# Recognition of a Sua5 C-terminal domain by a helical minibinder

The target is a Sua5 family C-terminal domain-containing protein from Clostridium sp., and the sequence shown may be one domain of it. Its binding site combines helices and loops, with aromatic and aliphatic side chains lying alongside several basic ones.

Target sequence: QDKQLRPNAPGMKYIHYAPNASLKIIKGDLNKTIEKINEMVQNYIDAEKKVGIIATDETINNYKKGEVVSIGSRKDLNTIAHNLFYVLRTFDEKNVDLILSEAFEEKDMGVAIMNRLKKSAGYDIINLD

Starting binder, 69 residues: SEEEEAIEVLEEAIEMLQSGKASAEEIKEKIEKLKKAIKIVKEKGINKNLLEDLKDTLIMFTFILKSMQ

Predicted structure:
């Protein structure tokens, strides 16, 4: 029944924190990002898929469809760092088919935040620029 | 094992991060544990993904501590 190996050596067991659903990062100008995410959400809903959205306090109201969760404020990346792993786990409970995420500036704390997000996405990034 | 201990340190750090309630003293203590775990994992060369996760988590804690001072 168990198709996966049980841990039997150091280094084989550790798995990144990642949601069950596929995660895609939409990177670019924020307004273009919001527009692209809204377009993709509608396409997936039309295909009867349940879509999660990782947004921020500043952008959450720009998304009227999908399961939208704020990860914190772009004005205070500490809030995003605090919520990062919780938000990723939240979508497991919502049983979404895929997750679309905004991206963050890769400066200071943002480097670590984006590193974690990219690993969770398997480096599936759509660059708009 | 040393890898299992480092994973436990990482998991504790992530849980502390998610709580949003840790004191500066608790954050300083976890930073030191993260540094120790990084040294051990790096010396043993046993799990690059774990090493990267520990380093990223250390960076997050370092900036959070800075914001509290």
């Amino acid at each position: 029944q168990d198709k996966q190996l049980r841990p039997n050596a150091p280094g084989m067991k550790y798995i990144h924190y990642a949601p069950n659903a596929s995660l895609k990062i939409i990177k670019g100008d924020l307004n273009k990002t919001i527009e692209k995410i809204n377009e993709m959400v509608q396409n997936y809903i039309d295909a009867e898929k349940k879509v999660g959205i990782i947004a921020t306090d500043e952008t959450i109201n720009n998304y009227k469809k999908g399961e939208v969760v704020s990860i914190g404020s772009r004005k205070d990346l500490n809030t995003i760092a605090h919520n990062l792993f919780y938000v990723l786990r939240t979508f497991d409970e919502k049983n979404v088919d895929l997750i679309l995420s905004e991206a963050f500036e890769e400066k200071d704390m943002g480097v670590a935040i984006m590193n974690r997000l990219k690993k969770s996405a398997g480096y599936d990034i759509i660059n708009l620029d | 094992s040393e890898e299992e201990e480092a994973i436990e340190v990482l998991e504790e750090a992530i849980e502390m991060l998610q709580s949003g309630k840790a004191s500066a003293e608790e954050i300083k203590e976890k930073i030191e544990k993260l540094k120790k775990a990084i040294k051990i994992v790096k010396e043993k060369g046993i799990n690059k993904n774990l090493l990267e996760d520990l380093k990223d988590t250390l960076i997050m804690f370092t900036f959070i501590l800075k914001s509290m001072q």

Initially, binder helix 1 lies against target Y14, Y17, A81, H82 and F85. Binder helix 3 shares part of that surface and also meets target residues between D108 and K119.

All structures are computed, and each mutation's effect is inferred from the modelled interface rather than measured. Every round mutates the best design so far, called the parent, and is compared with it.

## Along helix 3

Round 1 introduces K48Q+T57M into binder helix 3, where neither original residue keeps a steady hold on the target. The variant is predicted to bind more tightly and becomes the parent. M57 now rests against target F85, while binder D53 loses its contacts with target Y14 and H16. Methionine's long, flexible side chain plausibly reaches a ring that threonine cannot, although its contribution is not separated from that of Q48, which stays clear of the target.

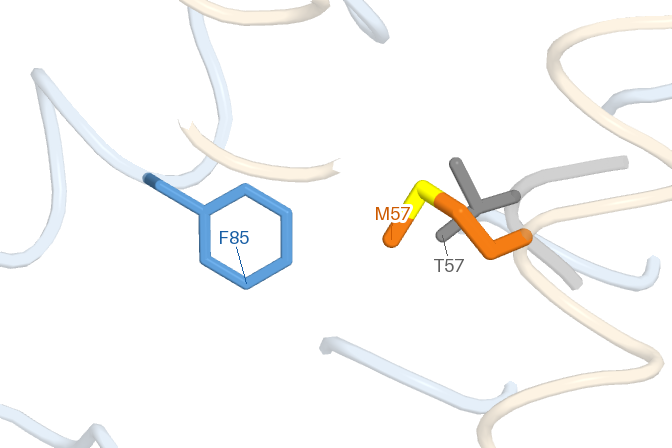
T57M beside target F85, with the old side chain in gray, the new one in orange and the target in blue. Dashes in these pictures mark polar contacts in a single prediction; only those that persist from model to model count as bonds in the text.

In round 2, F63Q+I64T replaces binder F63, which lies against target D108 and M109, and binder I64, which meets target H82. Predicted affinity is lower, so the parent stays. Q63 keeps the same partners, but T64 only grazes the target, and binder L17 loses its backbone hydrogen bond to target H82 and its contact with F85. Reduced hydrophobic surface is a likely cause, though either mutation could be responsible.

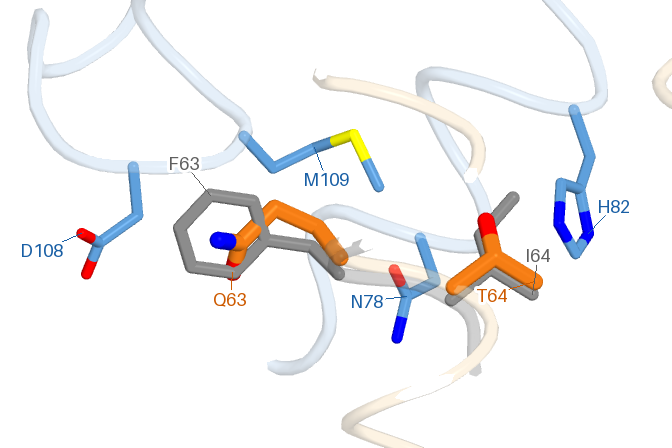
F63Q+I64T with target N78, H82, D108 and M109.

Round 3 makes N49S+L50M. Binder N49 brushes target K119, and binder L50 sits against target Y14. The pair ranks worse and is dropped. Neither new residue holds a steady contact, and the binder shifts, bringing its M60 and I64 onto target A81 while its L17 leaves A81 and H82. Leucine against the tyrosine ring may help set the binder's position, but the serine could also contribute to the shift.

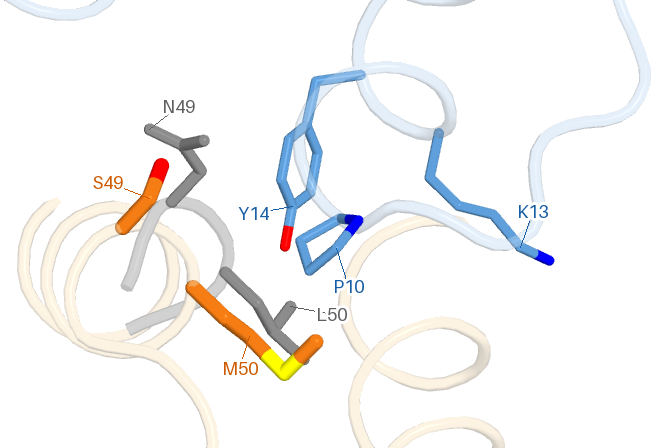
N49S+L50M with target P10, K13 and Y14.

## The H82 and F85 surface and the site's basic residues

Round 4 places E11L+L17N in helix 1. Binder E11 touches target I15. Binder L17 nestles against target A81, H82 and F85, and its backbone hydrogen-bonds to H82. The mutations are predicted to diminish binding greatly and are not kept.

L11 now meets target L5 and R6. N17 still touches target H82 and F85 and hydrogen-bonds to the backbone of A81 and H82, while helix 3 loses contacts with target N78, A112 and I113. The new hydrogen bonds may not repay the cost of burying an amide in place of leucine, though this pair does not isolate position 17.

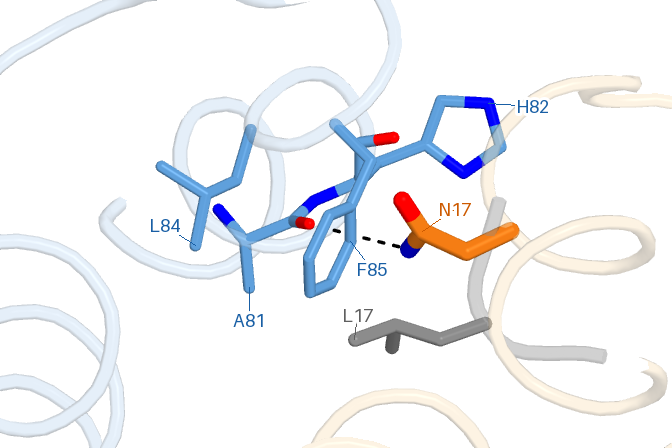
L17N among target A81, H82, L84 and F85.

Round 5 tests D53R alone, at a binder aspartate that forms salt bridges with target R116 and K119. Predicted affinity is far lower, and the aspartate stays. The variant cannot be placed reliably on the target, so its contacts are unknown. The charge reversal probably replaces attraction to these basic residues with repulsion, and it also adds bulk.

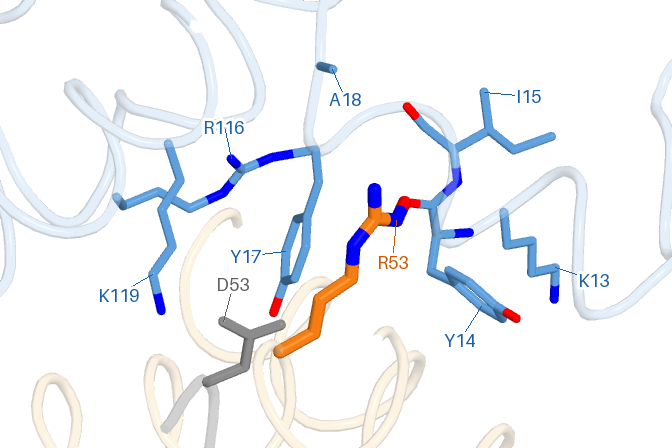
D53R with surrounding target residues, including Y14, Y17, R116 and K119.

Round 6 combines Q18E+K35Q. Binder Q18 leans on target F85, whereas K35, in binder helix 2, has no persistent target partner. This combination is predicted to stabilize the complex, and both mutations are carried forward. E18 retains the F85 contact, hydrogen-bonds to the backbone of target Y86 and forms a salt bridge with target R89. Q35 remains off the interface. The salt bridge is the most direct explanation, but both mutations make the binder more negative, which may itself suit a basic site.

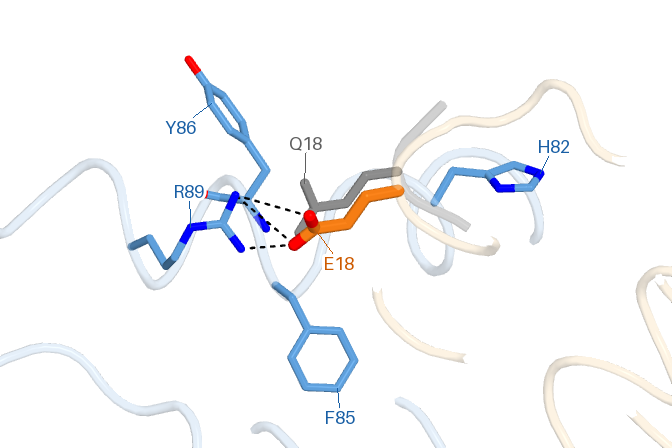
Q18E with target H82, F85, Y86 and R89.

## The patch around H82 and M109

Round 7 makes I64T by itself. In the current parent, binder I64 only skims target N78, H82 and M109. The variant is predicted to bind more weakly and is set aside. T64 skims the same residues, but binder L17 again loses its hydrogen bond to target H82 and its contact with F85, as in round 2. A nonpolar side chain at 64 may therefore support neighboring packing even when its own contacts are light.

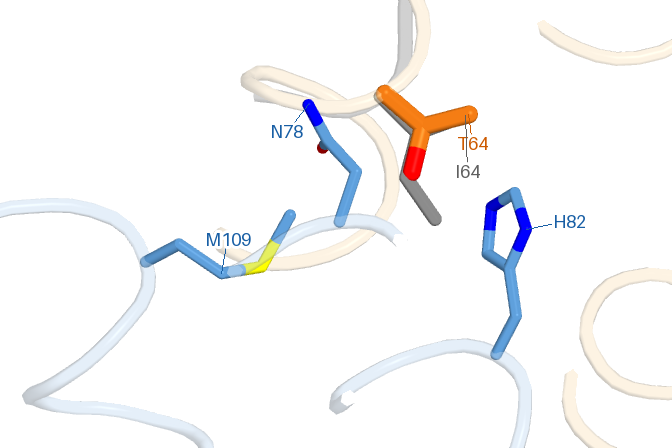
I64T near target N78, H82 and M109.

In round 8, F63L exchanges the binder ring that lies against target D108 and M109 for an aliphatic group. Predicted affinity is essentially unchanged, and the parent keeps F63. L63 touches the same residues. Elsewhere, binder N49 and D53 gain hydrogen bonds to target H16, while contacts with target K13 and A112 are lost. Aromaticity seems dispensable at 63 when another sizeable hydrophobic group takes its place.

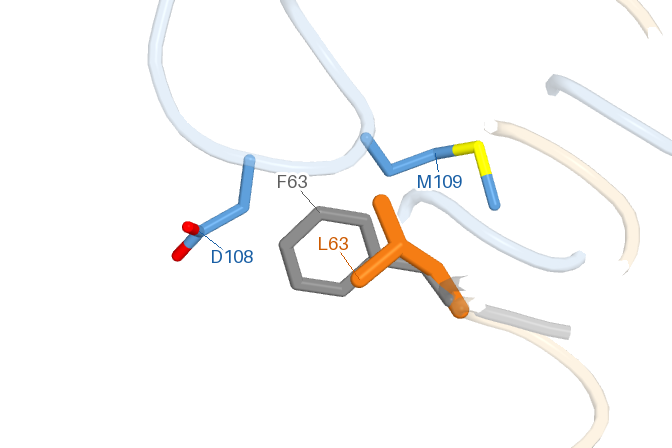
F63L beside target D108 and M109.

Round 9 introduces L17R, replacing the binder leucine seated on target A81, H82 and F85. It ranks far worse, and the parent is retained. No dependable binding arrangement emerges. The likely difficulty is that a long, charged side chain is costly to bury on a surface made of a methyl group and aromatic rings.

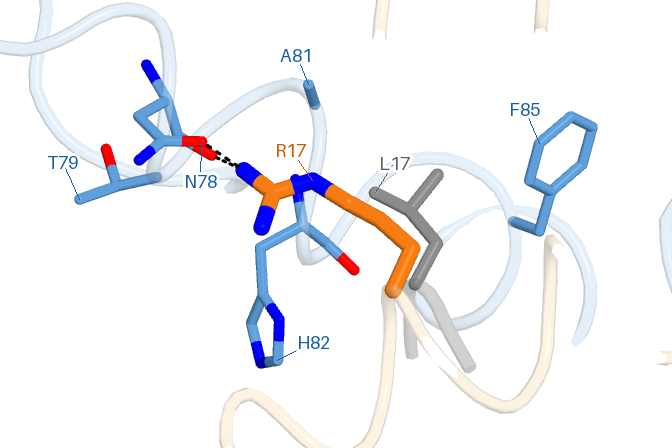
L17R with target N78, T79, A81, H82 and F85.

Round 10 puts tyrosine at two binder positions through L17Y+F63Y. The leucine contacts target A81, H82 and F85, and the phenylalanine contacts target D108 and M109. The pair is predicted to destabilize the complex severely and is discarded. The binder's placement is again too uncertain to assign contacts. Tyrosine may be too large for the space at 17, although a penalty from the added hydroxyl at 63 cannot be excluded.

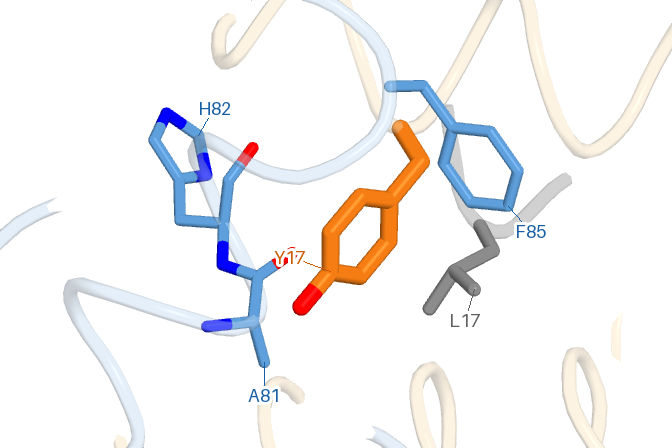
L17Y with target A81, H82 and F85.

## The A112 and N115 surface and the middle of helix 3

Round 11 makes D56N. Binder D56 lies against target A112, N115 and R116 and hydrogen-bonds to N115. The mutation is predicted to boost binding, giving a new parent. N56 keeps the bond to N115 and adds one to the backbone of target A112. Unlike a carboxylate, the amide can donate a hydrogen bond to a backbone carbonyl, which probably explains its advantage even near a basic residue. Elsewhere, binder I64 gains contact with target M109, while binder E11 and M60 lose target K13 and I113, respectively.

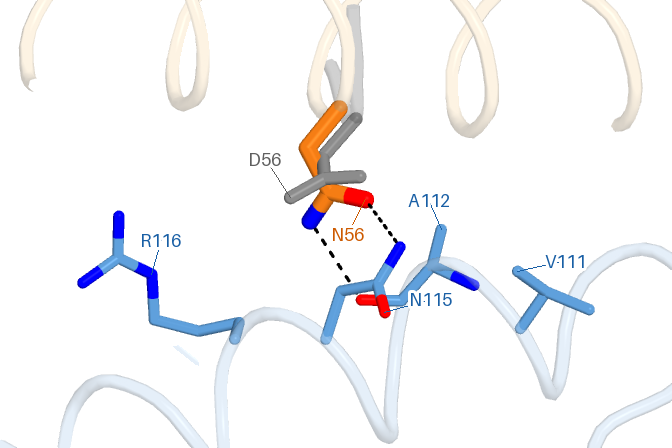
D56N with target V111, A112, N115 and R116.

Round 12 applies N56D+I64L, changing the binder amide bonded to target A112 and N115 and the isoleucine resting on target H82 and M109. The variant ranks worse, so neither mutation is kept. D56 still bonds to N115 but no longer to the A112 backbone, and L64 meets target N78 and H82. Loss of the backbone bond would fit round 11, though this pair alone cannot apportion the effect.

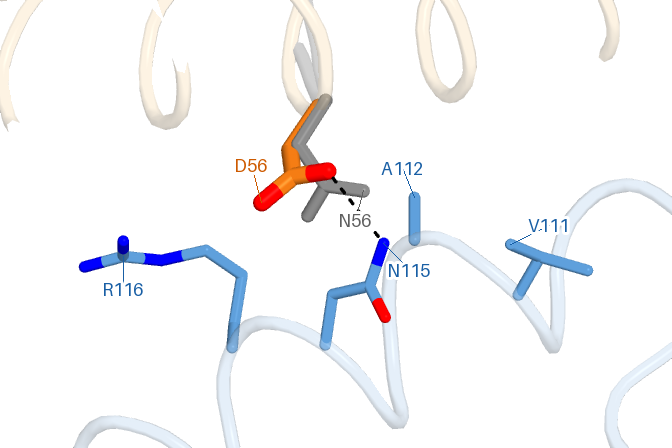
N56D beside target V111, A112, N115 and R116.

Round 13 tests F61V, at a helix 3 residue with no sustained target contact. The binder is predicted to bind far more weakly, and F61 stays. V61 does not engage the target either, so direct contacts cannot explain the result. However, binder L17 loses its packing against target A81, H82 and F85, while binder M60 moves onto A81. The large ring may brace the binder's own helices and thereby hold L17 in position.

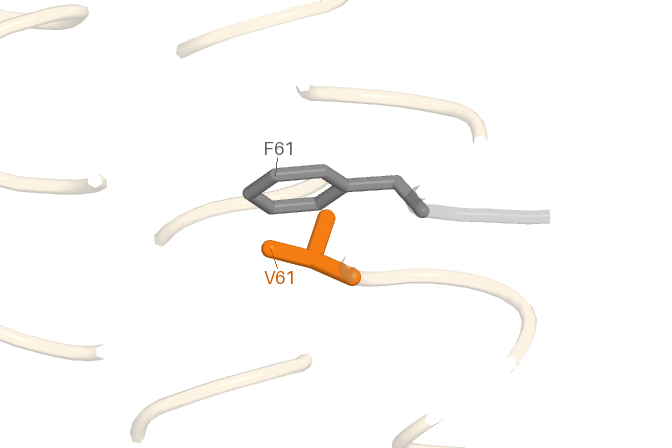
F61V in the binder, with no target residue near enough to be drawn.

## The end of helix 3 and the face of helix 1

Round 14 isolates I64L, at the binder isoleucine touching target H82 and M109. It ranks about level with the parent, which is retained. L64 keeps H82 and trades M109 for target N78. The position appears to accept either aliphatic isomer more readily than threonine, and this result points to N56D as the main liability in round 12.

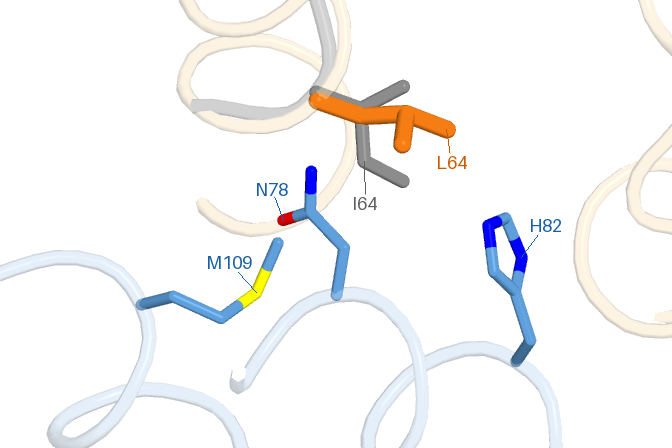
I64L with target N78, H82 and M109.

Round 15 combines L17V+N56D. Binder L17 covers target A81, H82 and F85, while binder N56 hydrogen-bonds to target A112 and N115. Predicted affinity is much lower, and the parent stands. V17 keeps A81, F85 and the backbone bond to H82 but no longer packs against that histidine. D56 again lacks the bond to A112. The drop exceeds that of round 12, which also carried N56D, suggesting that valine's shorter reach adds a penalty of its own.

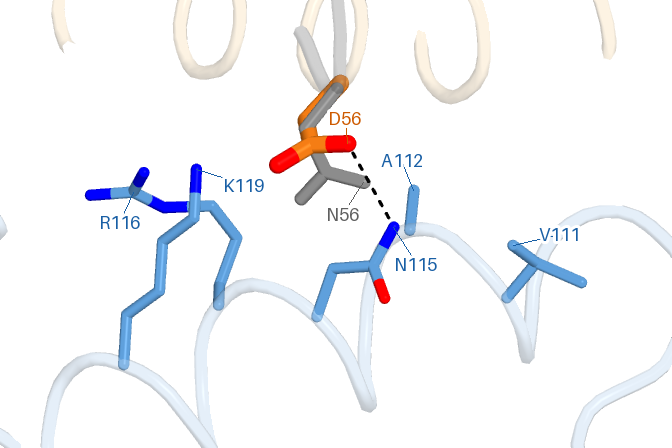
N56D with target V111, A112, N115, R116 and K119.

Round 16 makes E11R, at a binder glutamate with only glancing contacts to target K13, Y14 and Y17. Predicted binding hardly changes, and E11 is kept. R11 finds no lasting target partner. Charge reversal is probably tolerated here because, unlike D53, the original residue forms no salt bridge with the target.

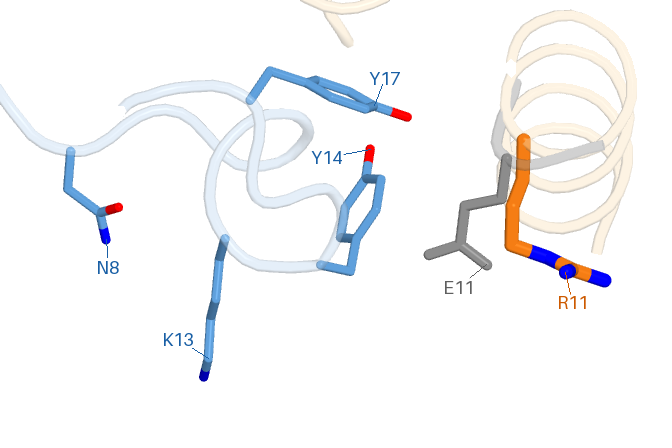
E11R with target N8, K13, Y14 and Y17.

## The whole interface

The best design is the parent established in round 11. It carries Q18E+K35Q+K48Q+D56N+T57M, ranks far better than the starting binder and has a confidently predicted interface.

Final sequence: SEEEEAIEVLEEAIEMLESGKASAEEIKEKIEKLQKAIKIVKEKGINQNLLEDLKNMLIMFTFILKSMQ

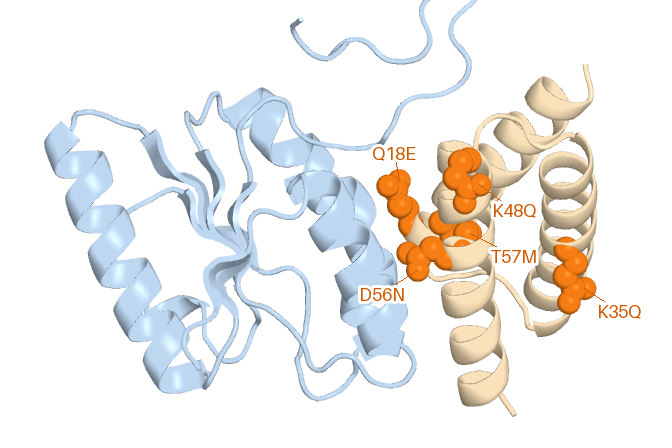
The whole final complex, with the target in pale blue, the binder in pale orange and side chains that differ from the start as orange spheres.

The predictions favor a closely fitted hydrophobic center. Binder L17 sits on target A81, H82 and F85, with binder I14, M57 and M60 also gathered around F85, while binder L10 and L50 meet target Y14. Phenylalanine or leucine serves at binder position 63, and isoleucine or leucine at 64. Binder F61 is favored over valine, apparently as internal support.

Around this center, the predictions favor polar groups matched to particular partners: binder D53 for target R116 and K119, binder N56 for target N115 and the A112 backbone, and probably binder E18 for target R89. On the binder, they disfavor arginine at 17 or 53, aspartate at 56 and threonine at 64. Asparagine, tyrosine and valine at 17, and the N49S+L50M combination, also look unfavorable, although that evidence comes only from paired mutations.